# Shaping a helical minibinder against PilT

Our starting design is a 75-residue minibinder that lays two helices across a largely helical face of PilT, the pilus retraction motor protein of Pseudomonadota.

Target sequence: MRILLDSHLLVWISEESPRLPKIVERLLEDGEHRFFFSAASLWELAIKSALGKSDYHVDVMQLYSELLDNEYEELPLSSRHAFALAGLPPIHKDPFDRMLIAQSISEGMLLLTSDETIARYNGTIKLAR

Starting design: GEESEEEREREREERIVELLFEWFEEDMREEMEEEVEEEEDEEEAEEAEENFEEMMREAREKVEQFMEELLERLQ

Modelled complex:
Amino acid sequence: MRILLDSHLLVWISEESPRLPKIVERLLEDGEHRFFFSAASLWELAIKSALGKSDYHVDVMQLYSELLDNEYEELPLSSRHAFALAGLPPIHKDPFDRMLIAQSISEGMLLLTSDETIARYNGTIKLAR
Amino acid sequence: GEESEEEREREREERIVELLFEWFEEDMREEMEEEVEEEEDEEEAEEAEENFEEMMREAREKVEQFMEELLERLQ
């Protein structure tokens, strides 16, 4: 399965955080899936880290390098994703999260998220607790 | 030439990032304006607005620096 990870999951995977849900650990160990991270998540982390947001303290260049070294695949931003973003219902306001939703729909990926608001969207979204 | 397609893709991604940043900034500005509207002290309200503008300027500069570092590493 092609799985797109949300930004918080990326940070928790990188930190080996106990906050990482066990279901995510099992999916990562399964070996049956391809895991993707969005360029939007890298930009979100860079911006929110620069603003001093408490959940976003991460070295984004180091995270990027580690993800590639561990066979995670990057999903770049494209105009097609931006058009899909414009069509989303206004359930979630954060533009970076909305871009992740748009990308998962456009690419036919399962979006794995820790955010209950994101999980309200119709689509291939799985809330990881 | 052959590199022009790569340049076009990079330019499109940069424009998308700029739009996402502007959208995020506008959301944060709306939150700041609501806070200021509740603040009775005009001097503190003005200071909050100035602090917000400086904060967003610094964040934009750091994001631009990150973009430059990323492009350097990929080339």

On the binder's first helix, Ile16, Val17, Leu20, Phe21, Trp23 and Phe24 cover a mostly nonpolar stretch of PilT that includes Trp43, Ile47, Leu77, Pro95 and Phe96. The second helix runs past the target's Leu51, Trp43 and Met61.

Every structure and outcome here is computed, and no affinity has been measured. We compare each mutant with the reference, meaning the best design so far. Substitutions are always in the binder.

## 1. M67A

We begin on the second helix, where Met67 rests against the target's Trp43. Shortening it to alanine is predicted to boost binding, and this mutant becomes the reference.

Ala67 still reaches the tryptophan. Elsewhere, binder Arg10 gains a hydrogen bond to PilT's Tyr64 and a salt bridge with its Glu74, while binder Ile16 leaves target Ala82. Perhaps the smaller side chain lets the helices settle more comfortably.

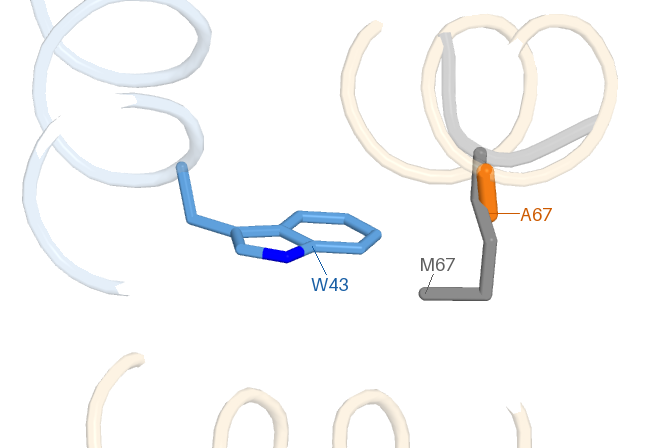
M67A beside target Trp43, with the old side chain in gray, the new one in orange and target residues in blue. The close-ups each come from a single predicted structure, whose polar contacts are dashed; the description keeps to bonds found in a majority of the models.

## 2. E13M

Glu13, on the first helix, lies against PilT's Leu77 and near the like charge of its Glu74. With methionine here, predicted affinity is far lower.

The model can no longer place the binder reliably. Removing a repulsion sounds attractive, but the glutamate's polar tip may be doing work that a nonpolar chain cannot.

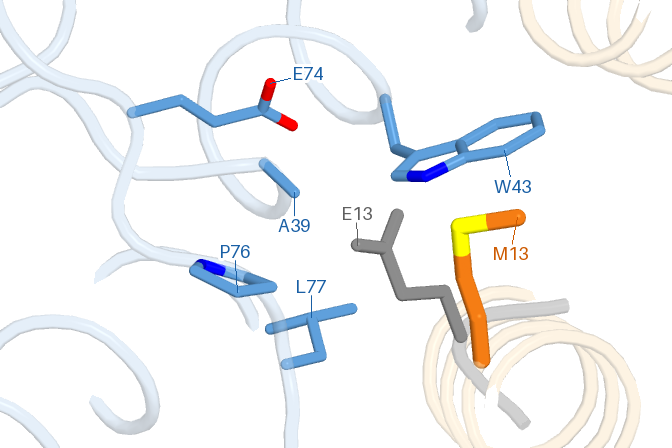
E13M with target Ala39, Trp43, Glu74, Pro76 and Leu77.

## 3. M55R and E69A

Both positions are on the second helix, Met55 contacting target Leu51 and Glu69 contacting target Met61. The pair scores above the reference, so we keep both.

Arg55 only grazes Leu51, Ala69 holds on to Met61, and binder Ala59 now meets target Ala50. Alanine may be a better neighbor for methionine than a charged group is, though we cannot divide the credit between the substitutions.

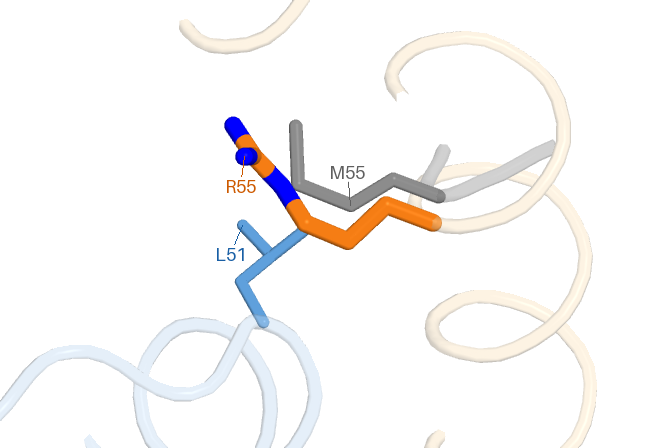
M55R next to target Leu51.

## 4. E13D and D27W

In the current reference, Glu13 also hydrogen-bonds to PilT's Trp43. Asp27, farther along the first helix, brushes the target's Lys93 and Pro95. This mutant is a much poorer predicted binder.

No dependable binding arrangement emerges. Aspartate might fall short of Trp43, or the new tryptophan might crowd its neighbors; this mutant alone cannot tell us which.

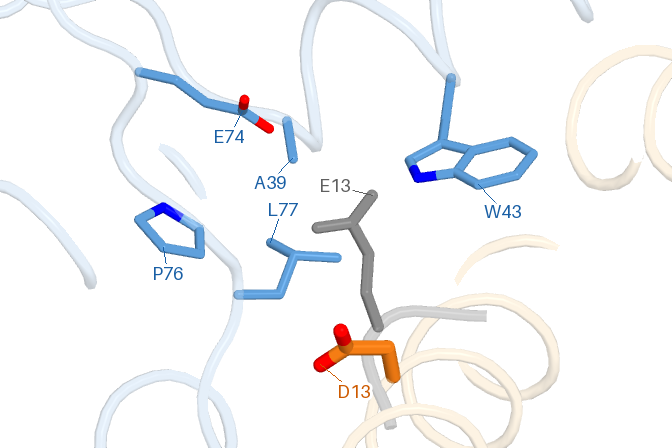
E13D among target Ala39, Trp43, Glu74, Pro76 and Leu77.

## 5. F66R

Phe66 sits on the second helix, in a nonpolar patch formed by PilT's Leu42, Trp43, Ala46, Val60 and Met61. Arginine is predicted to diminish binding sharply.

Arg66 hydrogen-bonds to the backbone of Ala46 but gives up the ring's packing. Binder Met28 and Ala59 also lose target Leu51 and Ala50, respectively. A polar bond seems poor payment for vacating a greasy surface.

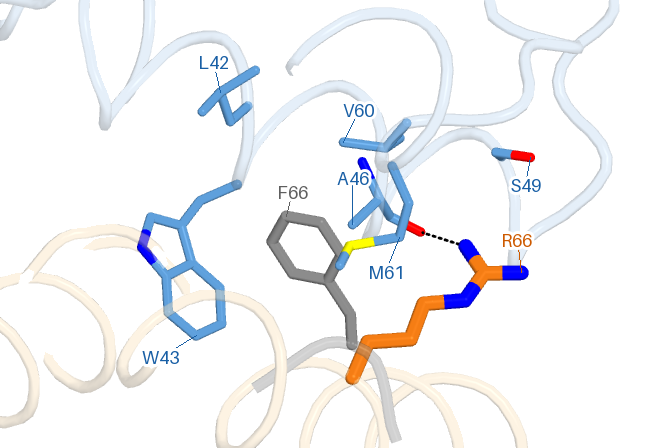
F66R with target Leu42, Trp43, Ala46, Ser49, Val60 and Met61.

## 6. A69L

Now Ala69, which touches target Met61, grows into leucine. The mutant scores below the reference.

Leu69 reaches the same methionine and nothing new, while binder Ala59 separates from target Ala50. The added bulk may nudge the second helix out of position.

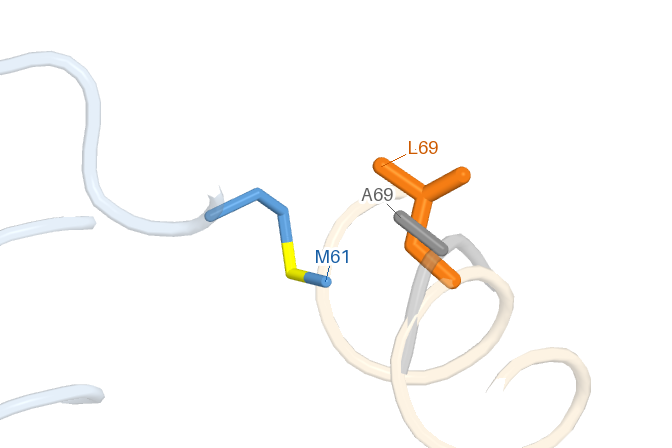
A69L beside target Met61.

## 7. L20V

Leu20 extends from the first helix onto PilT's Pro95, Phe96 and Met99. Valine makes predicted affinity much lower.

The binder's placement becomes uncertain. Valine is hydrophobic too, but it is shorter and its beta branch suits helices less well, so it probably leaves this patch underfilled.

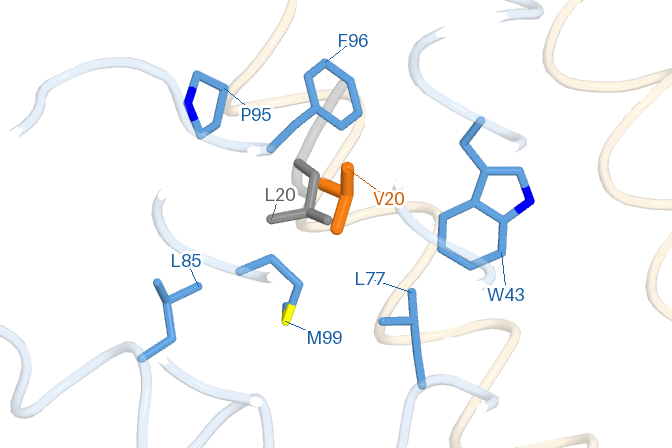
L20V with target Trp43, Leu77, Leu85, Pro95, Phe96 and Met99.

## 8. F24L

One turn along, Phe24 spreads over the target's Ile47, Lys48, Leu51, Pro95 and Phe96. Leucine gives a better predicted binder, and we carry it forward.

Leu24 has the same neighbors but touches them only lightly. The contacts offer no clear explanation, though the ring may have been a tight fit.

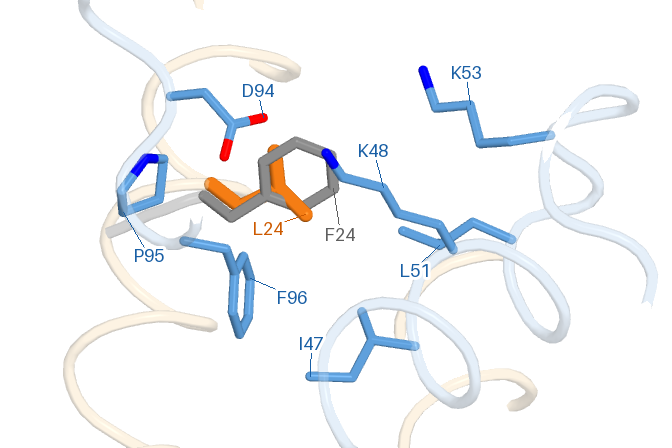
F24L with target Ile47, Lys48, Leu51, Lys53, Asp94, Pro95 and Phe96.

## 9. E13D

Here the aspartate substitution comes alone. Glu13 leans on target Trp43 and Leu77 and hydrogen-bonds to the tryptophan. The mutant scores far below the reference.

Asp13 loses Trp43 and hardly reaches Leu77. Binder Arg10 loses its bonds to PilT's Tyr64 and Glu74, and binder Glu14 leaves Trp43, although binder Arg73 gains target Met61. The charge is unchanged, so the likely problem is reach: aspartate is one methylene shorter.

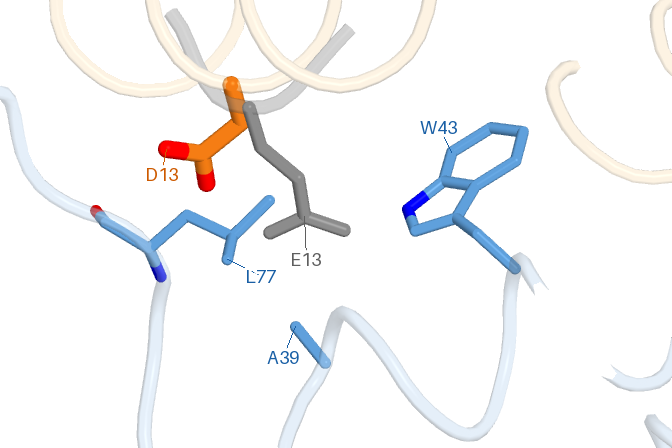
E13D with target Ala39, Trp43 and Leu77.

## 10. W23E

By now, Trp23 on the first helix contacts only PilT's Pro95. Replacing it with glutamate is predicted to boost binding, giving us a new reference.

Glu23 keeps the proline contact, and binder Arg73 picks up target Met61. The large ring was apparently dispensable, though the contacts leave the gain itself largely unexplained.

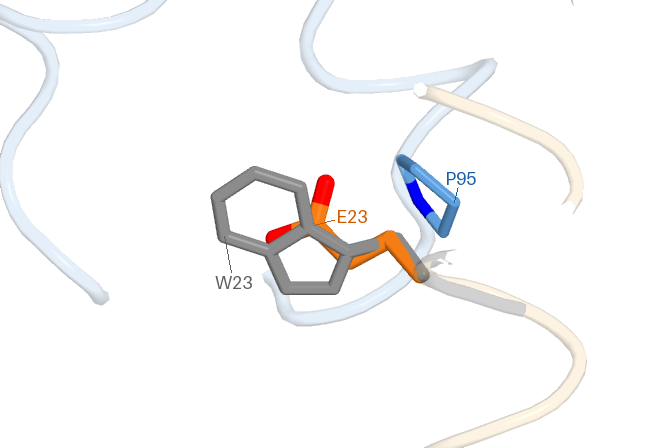
W23E beside target Pro95.

## 11. E58N

Glu58, on the second helix, has no lasting contact with PilT. With asparagine, predicted affinity is essentially unchanged, and the reference stays.

Asn58 finds no steady partner either, which is probably why losing the charge matters so little.

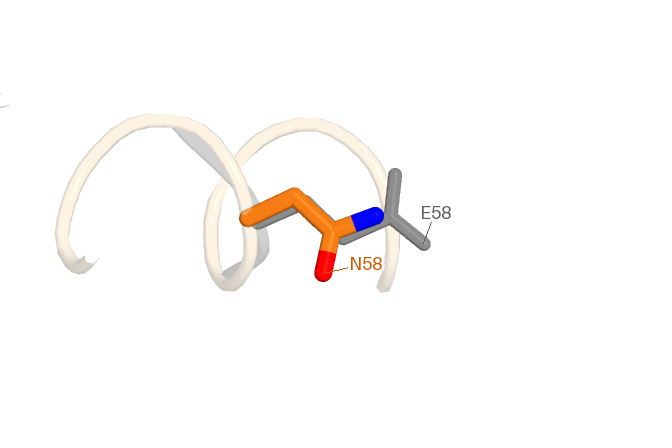
E58N, with no target residue near enough to draw.

## 12. E13D

We shorten Glu13 again, now with Glu23 in place. The glutamate still has its hydrogen bond to target Trp43 and its contacts with Trp43 and Leu77. Predicted affinity is far lower.

Asp13 lies against Leu77 and hydrogen-bonds to its backbone, remaining near PilT's Glu74, while binder Leu24 gains target Phe96. But the link to Trp43 is gone, and these new contacts apparently cannot replace it.

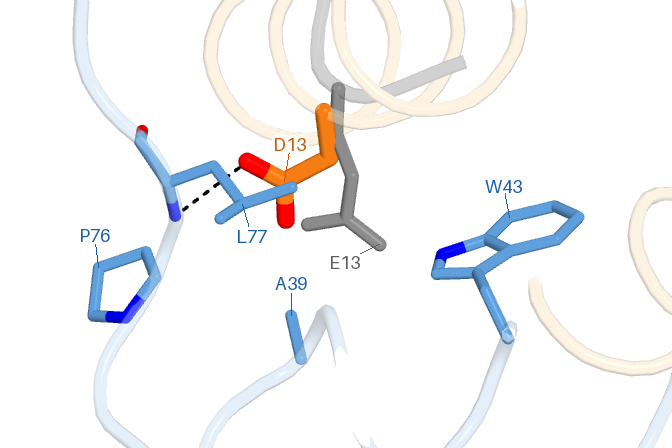
E13D with target Ala39, Trp43, Pro76 and Leu77.

## 13. E58N, A59G and V63F

These all fall on the second helix. Glu58 has no steady target partner, Ala59 touches PilT's Ala50 and Leu51, and Val63 touches its Trp43 and Ile47. Together they score above the reference, and all are kept.

Asn58 now meets Ala50, Gly59 makes only faint contact, and Phe63 lies against Trp43. On the first helix, Val17 gains target Phe96, and Phe21 and Leu24 gain target Leu51, while Glu14 leaves Trp43. A ring against the tryptophan, with glycine making room nearby, may reseat both helices. E58N was neutral alone, but neither of the others is isolated.

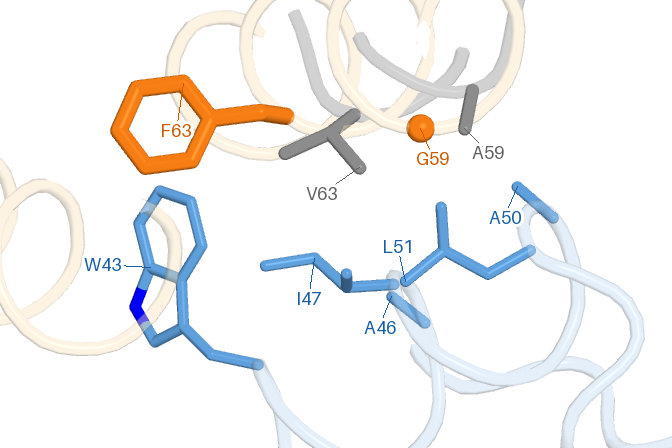
V63F and A59G with target Trp43, Ala46, Ile47, Ala50 and Leu51.

## 14. E2P, E13D and F21L

On the first helix, Glu2 makes no regular contact with PilT, Glu13 engages its Trp43 and Leu77, and Phe21 covers its Ile47 and Leu51. The combination is predicted to diminish binding greatly.

There is no trustworthy bound structure to inspect. Given its earlier behavior, E13D is the natural suspect, although the others may contribute.

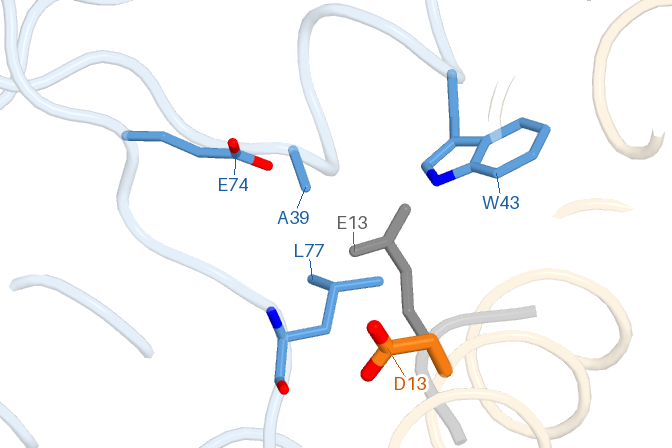
E13D with target Ala39, Trp43, Glu74 and Leu77.

## 15. F21L, E23M and F66L

Phe21 contacts target Ile47 and Leu51, Glu23 contacts target Pro95, and Phe66 fills the patch around target Trp43 and Met61. This mutant is a poorer predicted binder.

Leu21 keeps only Ile47, and Leu66 just skims PilT's Ala46. Met23 adds target Leu85, and some contacts form elsewhere, but binder Arg10 loses its polar bonds and binder Val17 leaves target Phe96. Lost aromatic packing plausibly outweighs the gains, though we cannot blame any single substitution.

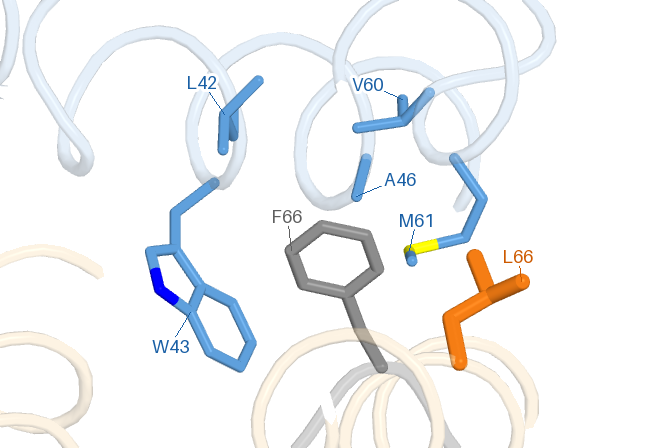
F66L with target Leu42, Trp43, Ala46, Val60 and Met61.

## 16. L19M

Leu19 is on the first helix and has no consistent contact with the target. Methionine scores about level with the reference, so we keep leucine.

Met19 stays clear of PilT too, and presumably an exchange of similar side chains off the interface has little to act on.

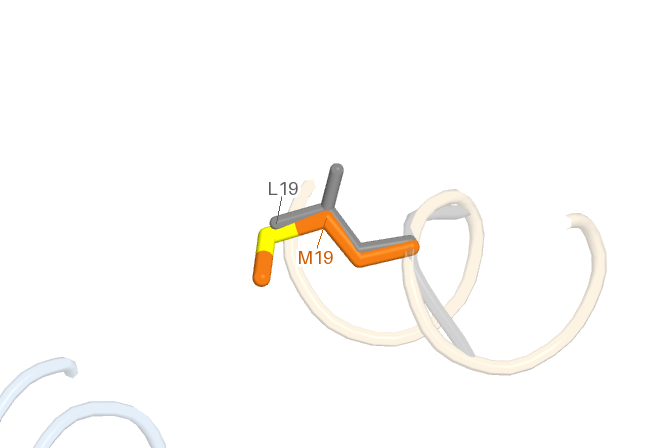
L19M, with no target residue close enough to show.

## 17. D27W and M28R

These are neighbors on the first helix: Asp27 lightly touches PilT's Lys93 and Pro95, and Met28 rests on its Leu51 and Lys53. Predicted affinity is much lower for this mutant.

The model cannot settle on a reliable complex. Both substitutions make the binder less negative beside target lysines, and tryptophan adds bulk, so either charge or crowding could be responsible.

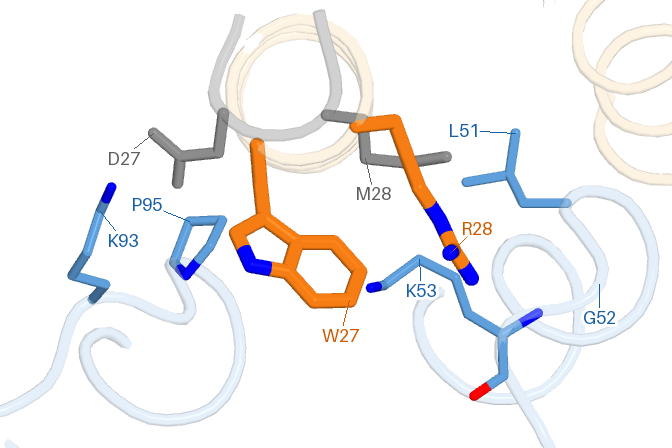
M28R and D27W, laid onto the reference's pose, with target Leu51, Gly52, Lys53, Lys93 and Pro95.

## 18. L24F, M28R and F66L

Leu24 touches the target's Lys48, Leu51, Lys53 and Pro95, Met28 shares Leu51 and Lys53, and Phe66 occupies its patch beside target Trp43. The mutant scores below the reference.

Phe24 trades Lys53 for target Phe96, Arg28 has no steady partner, and Leu66 this time keeps all the ring's neighbors. Contacts shift elsewhere too: binder Phe21 leaves Leu51, and binder Arg55 packs against that leucine instead of bonding to its backbone. Undoing F24L and losing Met28's packing are both plausible costs, but neither is isolated here.

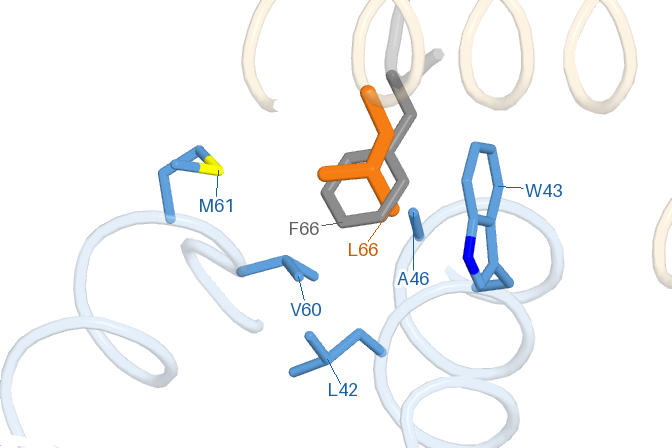
F66L amid target Leu42, Trp43, Ala46, Val60 and Met61.

## What PilT asks of a binder

The best design is mutant 13, which carries W23E, F24L, M55R, E58N, A59G, V63F, M67A and E69A. It is a far better predicted binder than the starting design, and its interface is modelled with confidence.

Final design: GEESEEEREREREERIVELLFEELEEDMREEMEEEVEEEEDEEEAEEAEENFEERMRNGREKFEQFAEALLERLQ

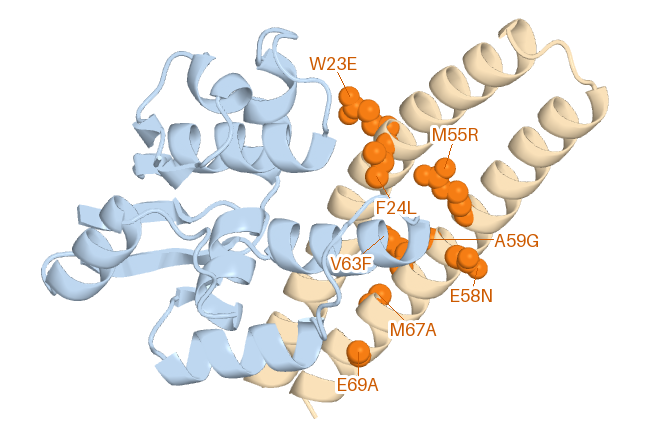
The whole final complex, with PilT in pale blue, the binder in pale orange and side chains that differ from the start as orange spheres.

The predictions favor a binder built around PilT's Trp43. Binder Val17, Phe63, Phe66, Ala67 and Leu70 surround it, and Glu13 supplies a hydrogen bond. Position 13 appears to need glutamate's length and polar tip together, despite the nearby target Glu74, which binder Arg10 engages in a salt bridge.

They also favor well-fitted hydrophobic side chains: leucine at binder position 20 for the target's Pro95, Phe96 and Met99, and phenylalanine at 66 for the patch between its Trp43 and Met61. Binder Phe21 and Met28, against target Leu51, look worth keeping, though they were only changed alongside other residues.

Bigger is not always better. Leucine is preferred to phenylalanine at binder position 24, glutamate to tryptophan at 23, and alanine to methionine at 67 and to leucine at 69. The predictions argue against shortening Glu13 or Leu20, making position 13 nonpolar, or putting arginine at 66. With less certainty, they also discourage bulk or positive charge at 27 and 28, beside the target's lysines.